# Interface mutations in a nanobody designed against a DUF5082 domain-containing protein

The target is a DUF5082 domain-containing protein.

Target sequence: MKELNTLKSMQETLQKMQGRRHELRSALNIIKGGTQKKFTLHAGDIKFDLCGEMDRGYTYNMKECYNMVKLGLIKGLDKQIDEMEDAIALQKADIILEMQAIQASLNK

Starting nanobody, numbered sequentially along the chain: QVQLVESGGGLVQAGGSLRLSCAASGSISSGHARGWYRQAPGKQRELVAAIISSGITTYADSVKGRFTLSRDNAKNTVYLQMNSLKPEDTAVYYCNVFESNKYWGQGTQVTVSS

All complexes described here are modelled, and the binding outcomes drawn from them are predictions, not measurements.

## I52N/I56R

With I52N/I56R, the predicted association of the nanobody with the target improves. In the binder's CDR2, Ile52 rests against target Asp86 and Leu90; Asn52 keeps this contact and adds a hydrogen bond to the Asp86 backbone. Arg56 lies against Leu90, as Ile56 does. Nearby, binder Ser53 and Ser54 gain backbone hydrogen bonds to Asp86, and the Ser54 side chain bonds to it too. A loop better arranged around this acidic residue may explain the gain, though neither mutation can be credited alone. This mutant becomes the parent.

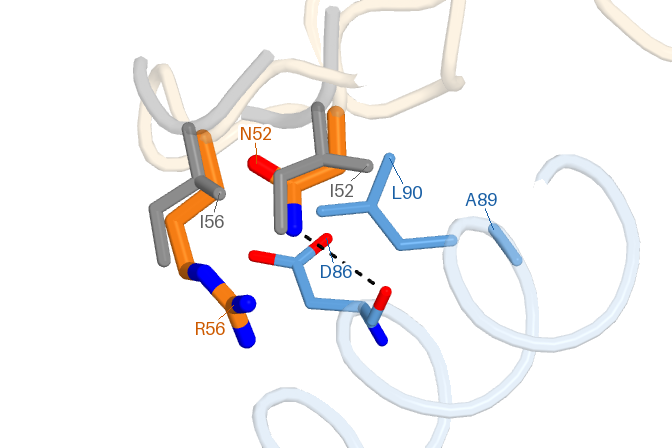
I52N/I56R beside target Asp86, Ala89 and Leu90, with old side chains in gray, new ones in orange and target residues in blue. Dashes in these pictures mark polar contacts in a single prediction; the text follows the consensus of the predictions, so the two can differ.

## A33M/R56Y

What A33M/R56Y does to predicted binding is weaken it greatly. In the parent, CDR1 Ala33 just grazes target Ala89, and Arg56 contacts target Leu90. The mutant cannot be placed reliably on the target, so its contacts are unknown. Methionine may need more room than position 33 offers, or a rigid ring may substitute poorly for flexible arginine.

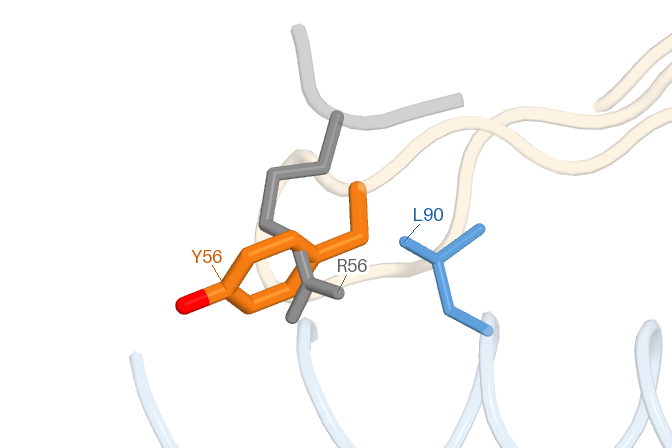
R56Y overlaid on the parent's pose, next to target Leu90.

## R56L/T58Y

For R56L/T58Y, binding is expected to fall sharply, and no dependable complex emerges. The parent's Thr58, in CDR2, hydrogen-bonds to target Asp94 and sits against both that residue and Leu97. Tyrosine carries its hydroxyl much farther out and probably cannot reproduce this fit. Leucine at binder position 56 could in principle still meet target Leu90, but its effect cannot be separated.

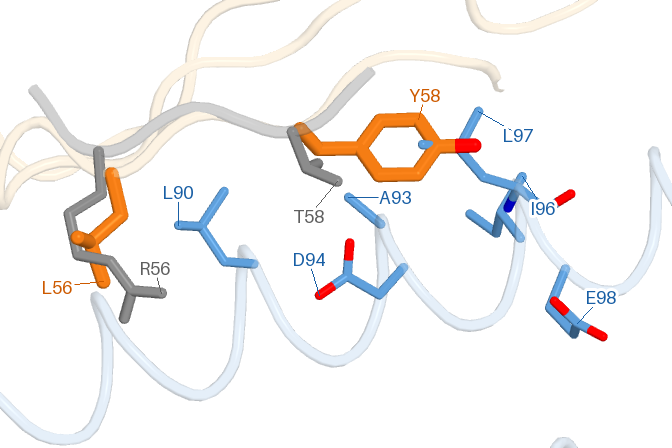
R56L/T58Y on the parent's pose, with target Leu90, Ala93, Asp94 and Leu97.

## A50K/F98L

The A50K/F98L mutant gives a large predicted loss of affinity and has no well-defined binding mode. The parent's Ala50, in CDR2, lightly touches target Leu90 and Ala93, while its CDR3 Phe98 covers target Lys92, Ala93 and Ile96. Lys50 would bring a long, charged side chain to a nonpolar patch, a plausible cost, and Leu98 may not recover the ring's packing.

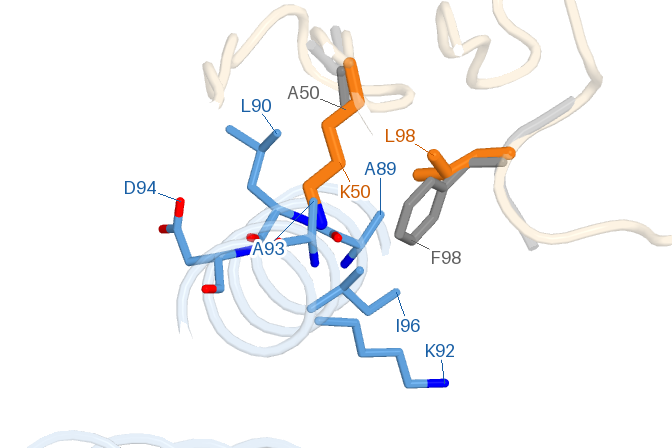
A50K/F98L superimposed on the parent's pose, near target Leu90, Lys92, Ala93 and Ile96.

## T57A/E99I

With T57A/E99I, the modelled association deteriorates severely, leaving the binder's position uncertain. Binder Thr57 has only marginal contact with target Leu90, but Glu99 in CDR3 lies against target Lys92 and forms a salt bridge with it. Isoleucine cannot supply that charge pair, which may matter in this parent; Ala57 could also alter the shape of CDR2.

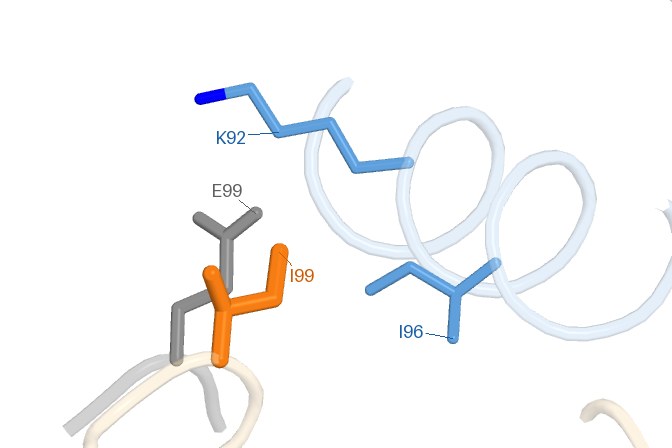
E99I placed on the parent's pose, beside target Lys92 and Ile96.

## T58I/Y59N

The predicted effect of T58I/Y59N is to weaken binding greatly, and no reliable complex is obtained. Isoleucine keeps the branched shape of binder Thr58 but lacks the hydroxyl that bonds to target Asp94, a possible reason for the loss. Binder Tyr59 only brushes target Leu97, so any cost of Asn59 may be indirect.

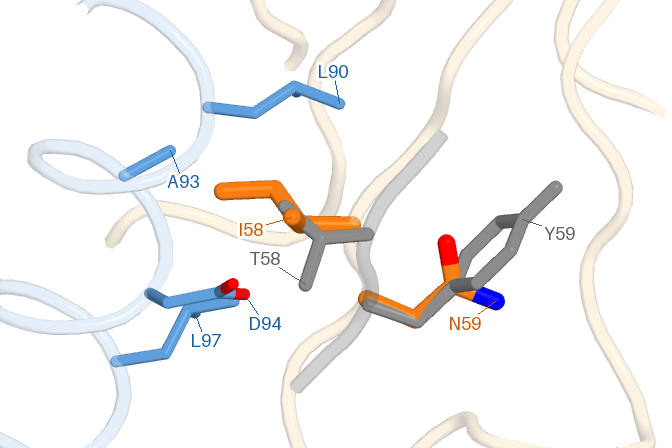
T58I/Y59N overlaid on the parent's pose, with target Leu90, Ala93, Asp94 and Leu97.

## S53K/T58Y

For S53K/T58Y, computed binding falls steeply, with no trustworthy placement of the mutant. Binder Ser53 hydrogen-bonds to target Asp86 through both backbone and side chain, and binder Thr58 bonds to target Asp94. Lysine complements Asp86 in charge but may be too long for this close approach. Tyr58 again accompanies a large loss, which casts suspicion on it without isolating it.

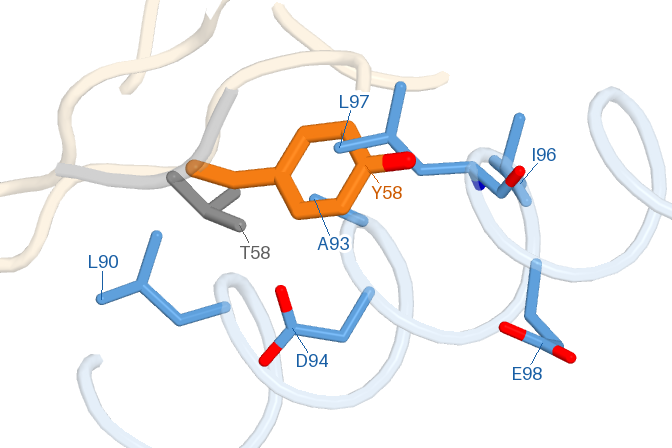
T58Y on the parent's pose, among target Leu90, Ala93, Asp94 and Leu97.

## S53L/F98W

The S53L/F98W mutant shows a large loss in predicted affinity, and its contacts cannot be assigned. Leu53 removes a binder hydroxyl that bonds to target Asp86 and puts hydrocarbon beside the carboxylate. Trp98 enlarges the ring that lies across target Lys92, Ala93 and Ile96. Lost polar contact, crowding or both could be responsible.

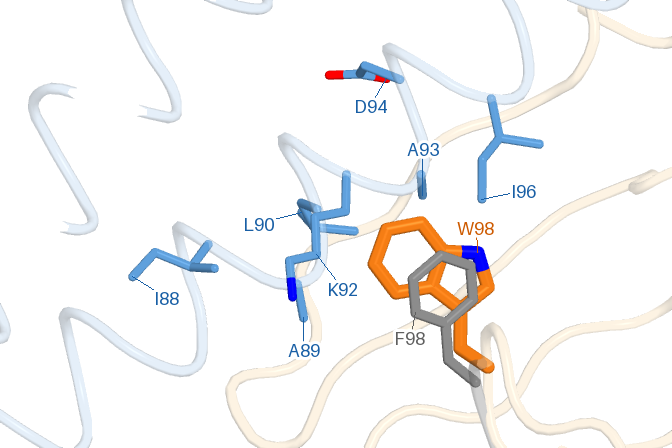
F98W superimposed on the parent's pose, near target Ala89, Lys92, Ala93 and Ile96.

## R56T/F98L

With R56T/F98L, association is predicted to deteriorate greatly, and the binding geometry is unresolved. Threonine may be too short to reach target Leu90 as binder Arg56 does. Leucine keeps binder position 98 hydrophobic but presents a different shape to target Lys92, Ala93 and Ile96. Both Leu98 mutants fare badly, although each carries another mutation.

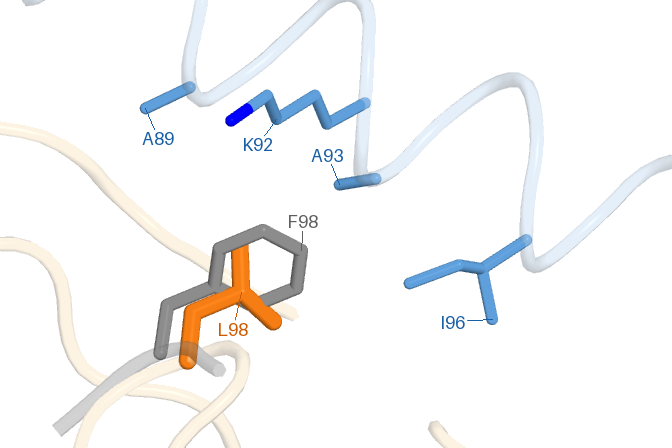
F98L placed on the parent's pose, with target Ala89, Lys92, Ala93 and Ile96.

## N52R/T58M

What N52R/T58M does to modelled binding is weaken it severely, with no convincing arrangement of the complex. The parent's compact Asn52 fits against target Asp86 and Leu90 and bonds to the Asp86 backbone; arginine may overfill this space despite its favorable charge. Met58, meanwhile, lacks the hydroxyl through which binder Thr58 engages target Asp94.

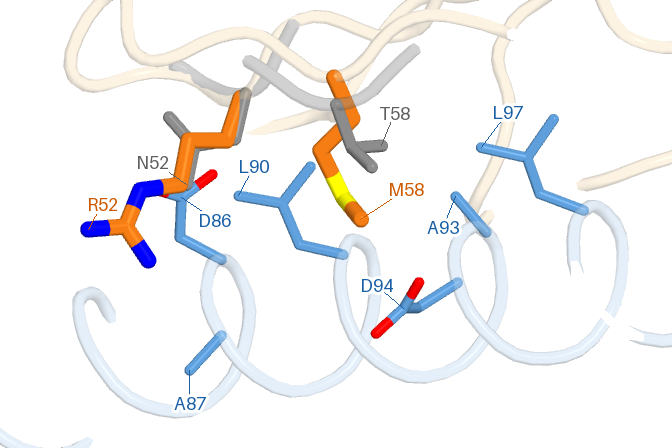
N52R/T58M with target Asp86, Leu90, Asp94 and Leu97.

## A33G/N52V/F98I

For A33G/N52V/F98I, binding is expected to rise. Binder Val52 gives up asparagine's hydrogen bond but contacts target Ala89 as well as Asp86 and Leu90. Gly33, like the alanine it replaces, only skims Ala89. Binder Ile98 retains target Lys92 and Ala93 but loses Ile96, and the salt bridge from binder Glu99 to Lys92 disappears. A snugger nonpolar fit at position 52 may outweigh these losses, perhaps helped by the smaller residues at 33 and 98. All three mutations pass into the new parent.

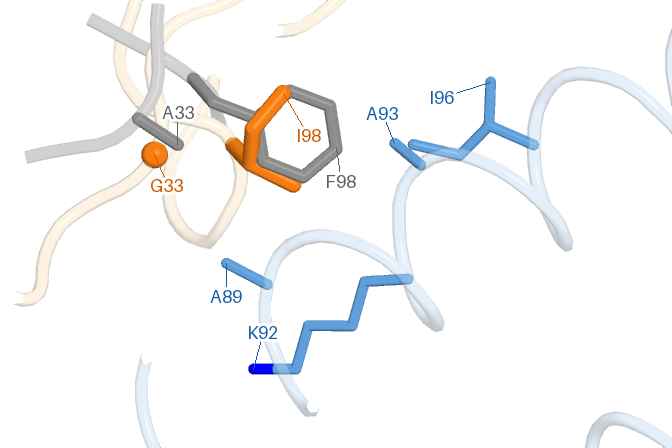
A33G/F98I beside target Ala89, Lys92, Ala93 and Ile96.

## R56W/E99K

The R56W/E99K mutant yields a predicted loss of affinity. Binder Trp56 scarcely reaches target Leu90, against which Arg56 lies. The parent's Glu99 only grazes target Lys92, whereas Lys99 forms a salt bridge with target Glu85 but also approaches the positive target Arg21. Repulsion there and reduced packing on Leu90 may outweigh the new charge pair.

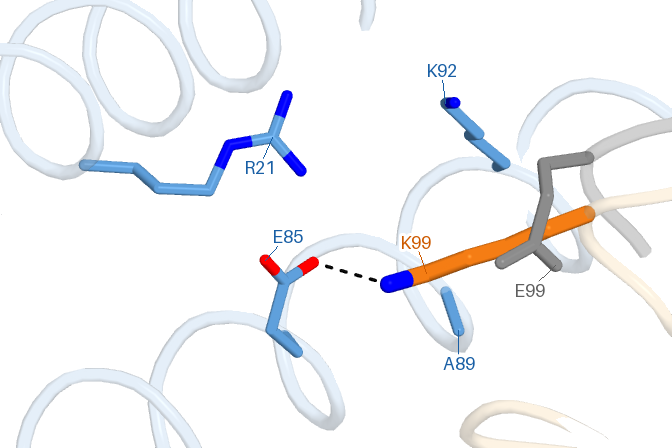
E99K with target Arg21, Glu85, Ala89 and Lys92.

## G31D/V52L/R56S

With G31D/V52L/R56S, the computed association deteriorates sharply. Binder Gly31 brushes target Glu85 and Asp86, while Asp31 makes no lasting contact and may be repelled by them. Leu52 meets the same target residues as valine, but Ser56 retains little contact with target Leu90. Binder Ser53 and Ser54 lose their backbone bonds to Asp86, and Thr58 loses its packing against target Asp94. This pattern suggests a displaced CDR2, possibly pushed out by the larger leucine.

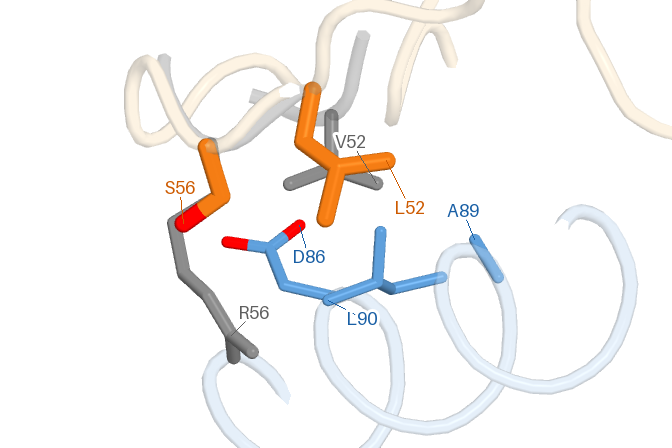
V52L/R56S next to target Asp86, Ala89 and Leu90.

## V52E/E99R

The expected effect of V52E/E99R is to weaken binding greatly, and the mutant has no reliable orientation on the target. Replacing binder Val52 with glutamate would put a negative charge beside target Asp86 and against nonpolar Ala89 and Leu90. Binder Arg99 would bring a positive charge near target Lys92. Either mismatch could contribute.

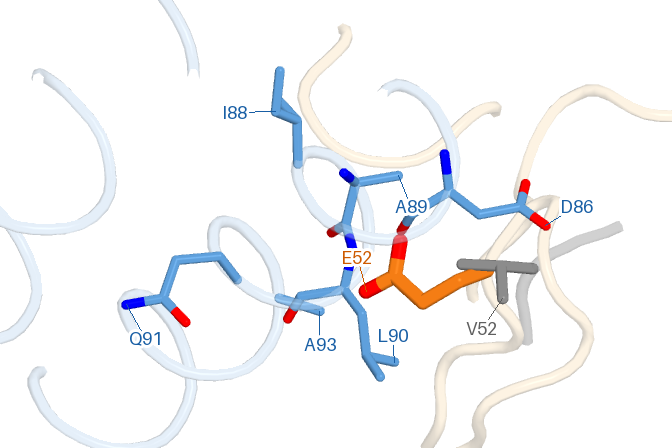
V52E overlaid on the parent's pose, near target Asp86, Ala89 and Leu90.

## S54D/Y59W

For S54D/Y59W, binding is predicted to hold at about the parent's level. Binder Asp54 keeps the backbone hydrogen bond to target Asp86 but trades serine's side-chain bond for a close approach of like charges. Trp59, like tyrosine, hardly touches target Leu97, and binder Thr58 gains contact with target Ala93. The backbone bond may be what matters most at position 54, although compensation is possible. Neither mutation is carried forward.

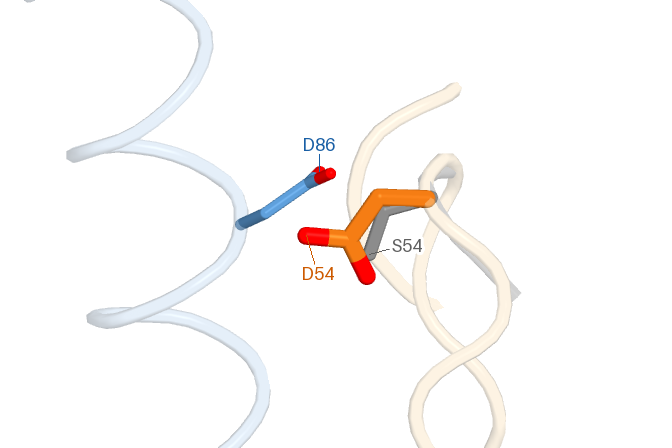
S54D beside target Asp86.

## G33L/V52I/T57P

The G33L/V52I/T57P mutant gives a large computed loss of affinity and no dependable complex. In the parent, Gly33 and Thr57 lightly touch target Ala89 and Leu90, respectively. Leu33 may crowd the interface, and Pro57 may distort the CDR2 backbone. Ile52 slightly enlarges the valine facing target Asp86, Ala89 and Leu90, but the starting design accommodates it, making it a less obvious cause.

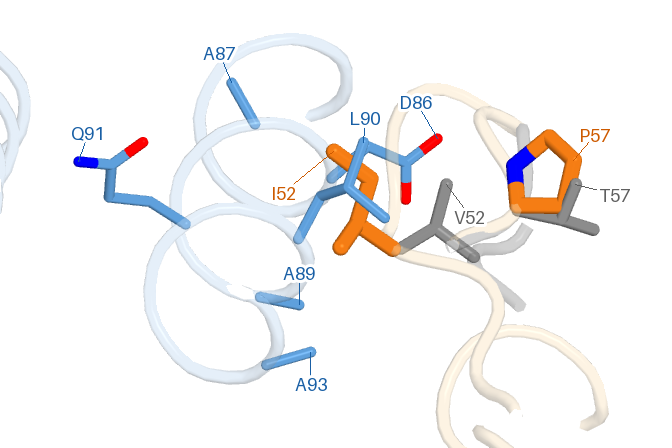
V52I/T57P on the parent's pose, with target Asp86, Ala89, Leu90 and Ala93.

## G31F/S54G

With G31F/S54G, the predicted association improves. Binder Phe31 has no persistent target contact, whereas Gly31 grazes target Glu85 and Asp86. Binder Gly54 keeps the backbone hydrogen bond to Asp86, but the side-chain bonds from positions 53 and 54 are lost. These contacts do not explain the gain; glycine may simply let the CDR2 turn form with less strain. This mutant becomes the parent.

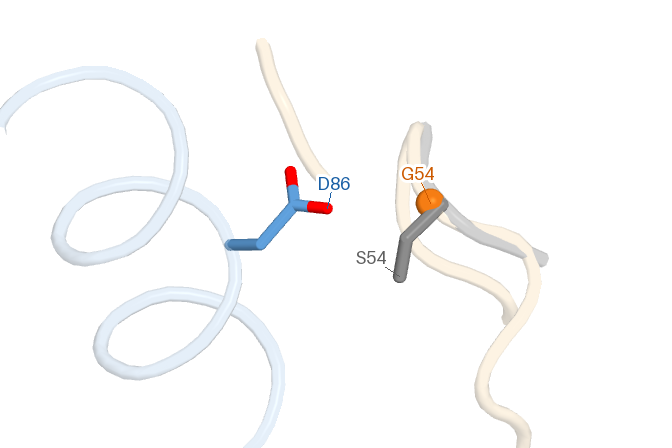
S54G next to target Asp86.

## G54I/T58G

What G54I/T58G does to predicted binding is weaken it severely. Binder Thr58 lies against target Leu90, Asp94 and Leu97 and hydrogen-bonds to Asp94; Gly58 loses the bond and leaves only faint contact. Binder Ile54 preserves the backbone bond to target Asp86. Ser53 regains its side-chain bond there, and binder Glu99 recovers its packing and salt bridge with target Lys92, but these do not compensate. Removing threonine is the likeliest cause, though Ile54 could also strain the turn.

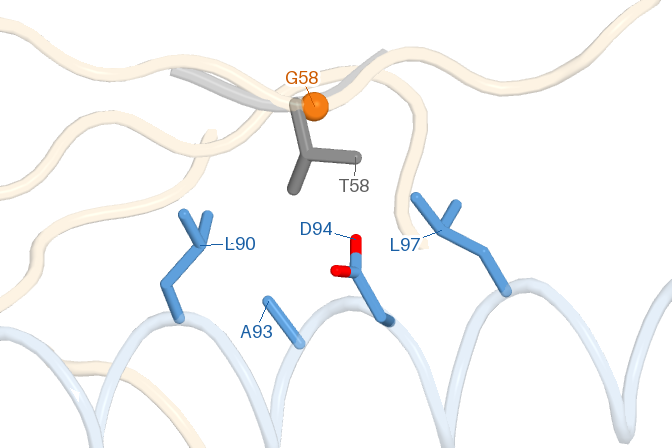
T58G with target Leu90, Ala93, Asp94 and Leu97.

## A50R/V52Q

For A50R/V52Q, binding is expected to fall steeply, and the complex cannot be modelled with confidence. Binder Ala50 just reaches target Ala93, and arginine, like lysine earlier, may be too long and too polar for this site. Gln52 replaces the binder's compact valine with a longer amide that probably suits target Ala89 and Leu90 less well. The parent is retained.

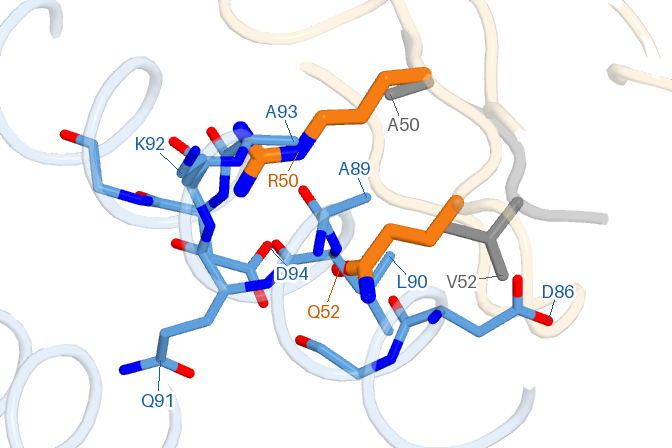
A50R/V52Q superimposed on the parent's pose, near target Asp86, Ala89, Leu90 and Ala93.

## G31F/A33G/I52V/S54G/I56R/F98I

The best design carries these six mutations, and its predicted binding is far better than that of the starting nanobody. Its interface is modelled with confidence.

Final sequence: QVQLVESGGGLVQAGGSLRLSCAASGSISSFHGRGWYRQAPGKQRELVAAIVSGGRTTYADSVKGRFTLSRDNAKNTVYLQMNSLKPEDTAVYYCNVIESNKYWGQGTQVTVSS

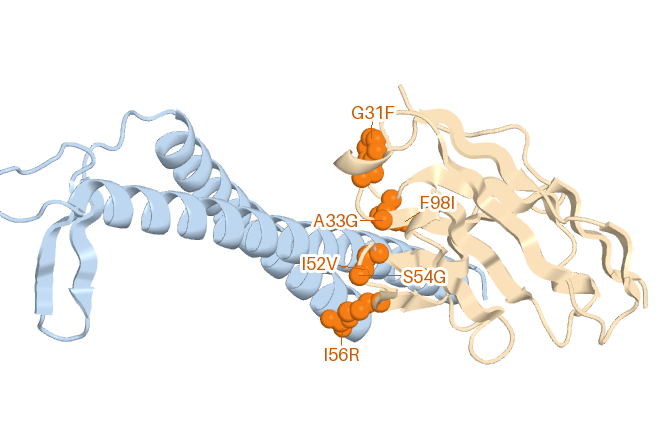
The whole final complex, with the target in pale blue, the binder in pale orange and side chains that differ from the start as orange spheres.

The predictions favor a binder that follows the target's helical face from Asp82 to Gln100, covering its alanines and leucines while offering hydrogen bonds to Asp86 and Asp94. CDR2 carries much of this interface. Position 52 suits a compact side chain, with valine in the best design, and the backbone at 53 and 54 engages target Asp86. Binder Arg56 lies against target Leu90, while Thr58 combines a hydroxyl for target Asp94 with packing on Leu90 and Leu97. Every mutant that replaces Thr58 is predicted to bind far worse.

Outside CDR2, binder position 98 suits isoleucine or phenylalanine over target Lys92 and Ala93. Binder His32 contacts target Asp82 and Glu85 and hydrogen-bonds to Asp86. Framework Leu47 covers target Ala93, Ile96 and Leu97 and makes a backbone hydrogen bond to Gln100. Neither His32 nor Leu47 is tested by mutation. The salt bridge from binder Glu99 to target Lys92 appears dispensable, although every mutant replacing that glutamate fares worse.

The predictions disfavor bulky residues at binder position 33, long cations at 50, leucine or long polar side chains at 52, large replacements for Ser53, and leucine or tryptophan at 98. They also favor keeping Arg56 and Thr57. Because every mutant combines mutations, these preferences remain inferences. Together they point to compact side chains at the center of the interface and preserved hydrogen bonds to target Asp86 and Asp94.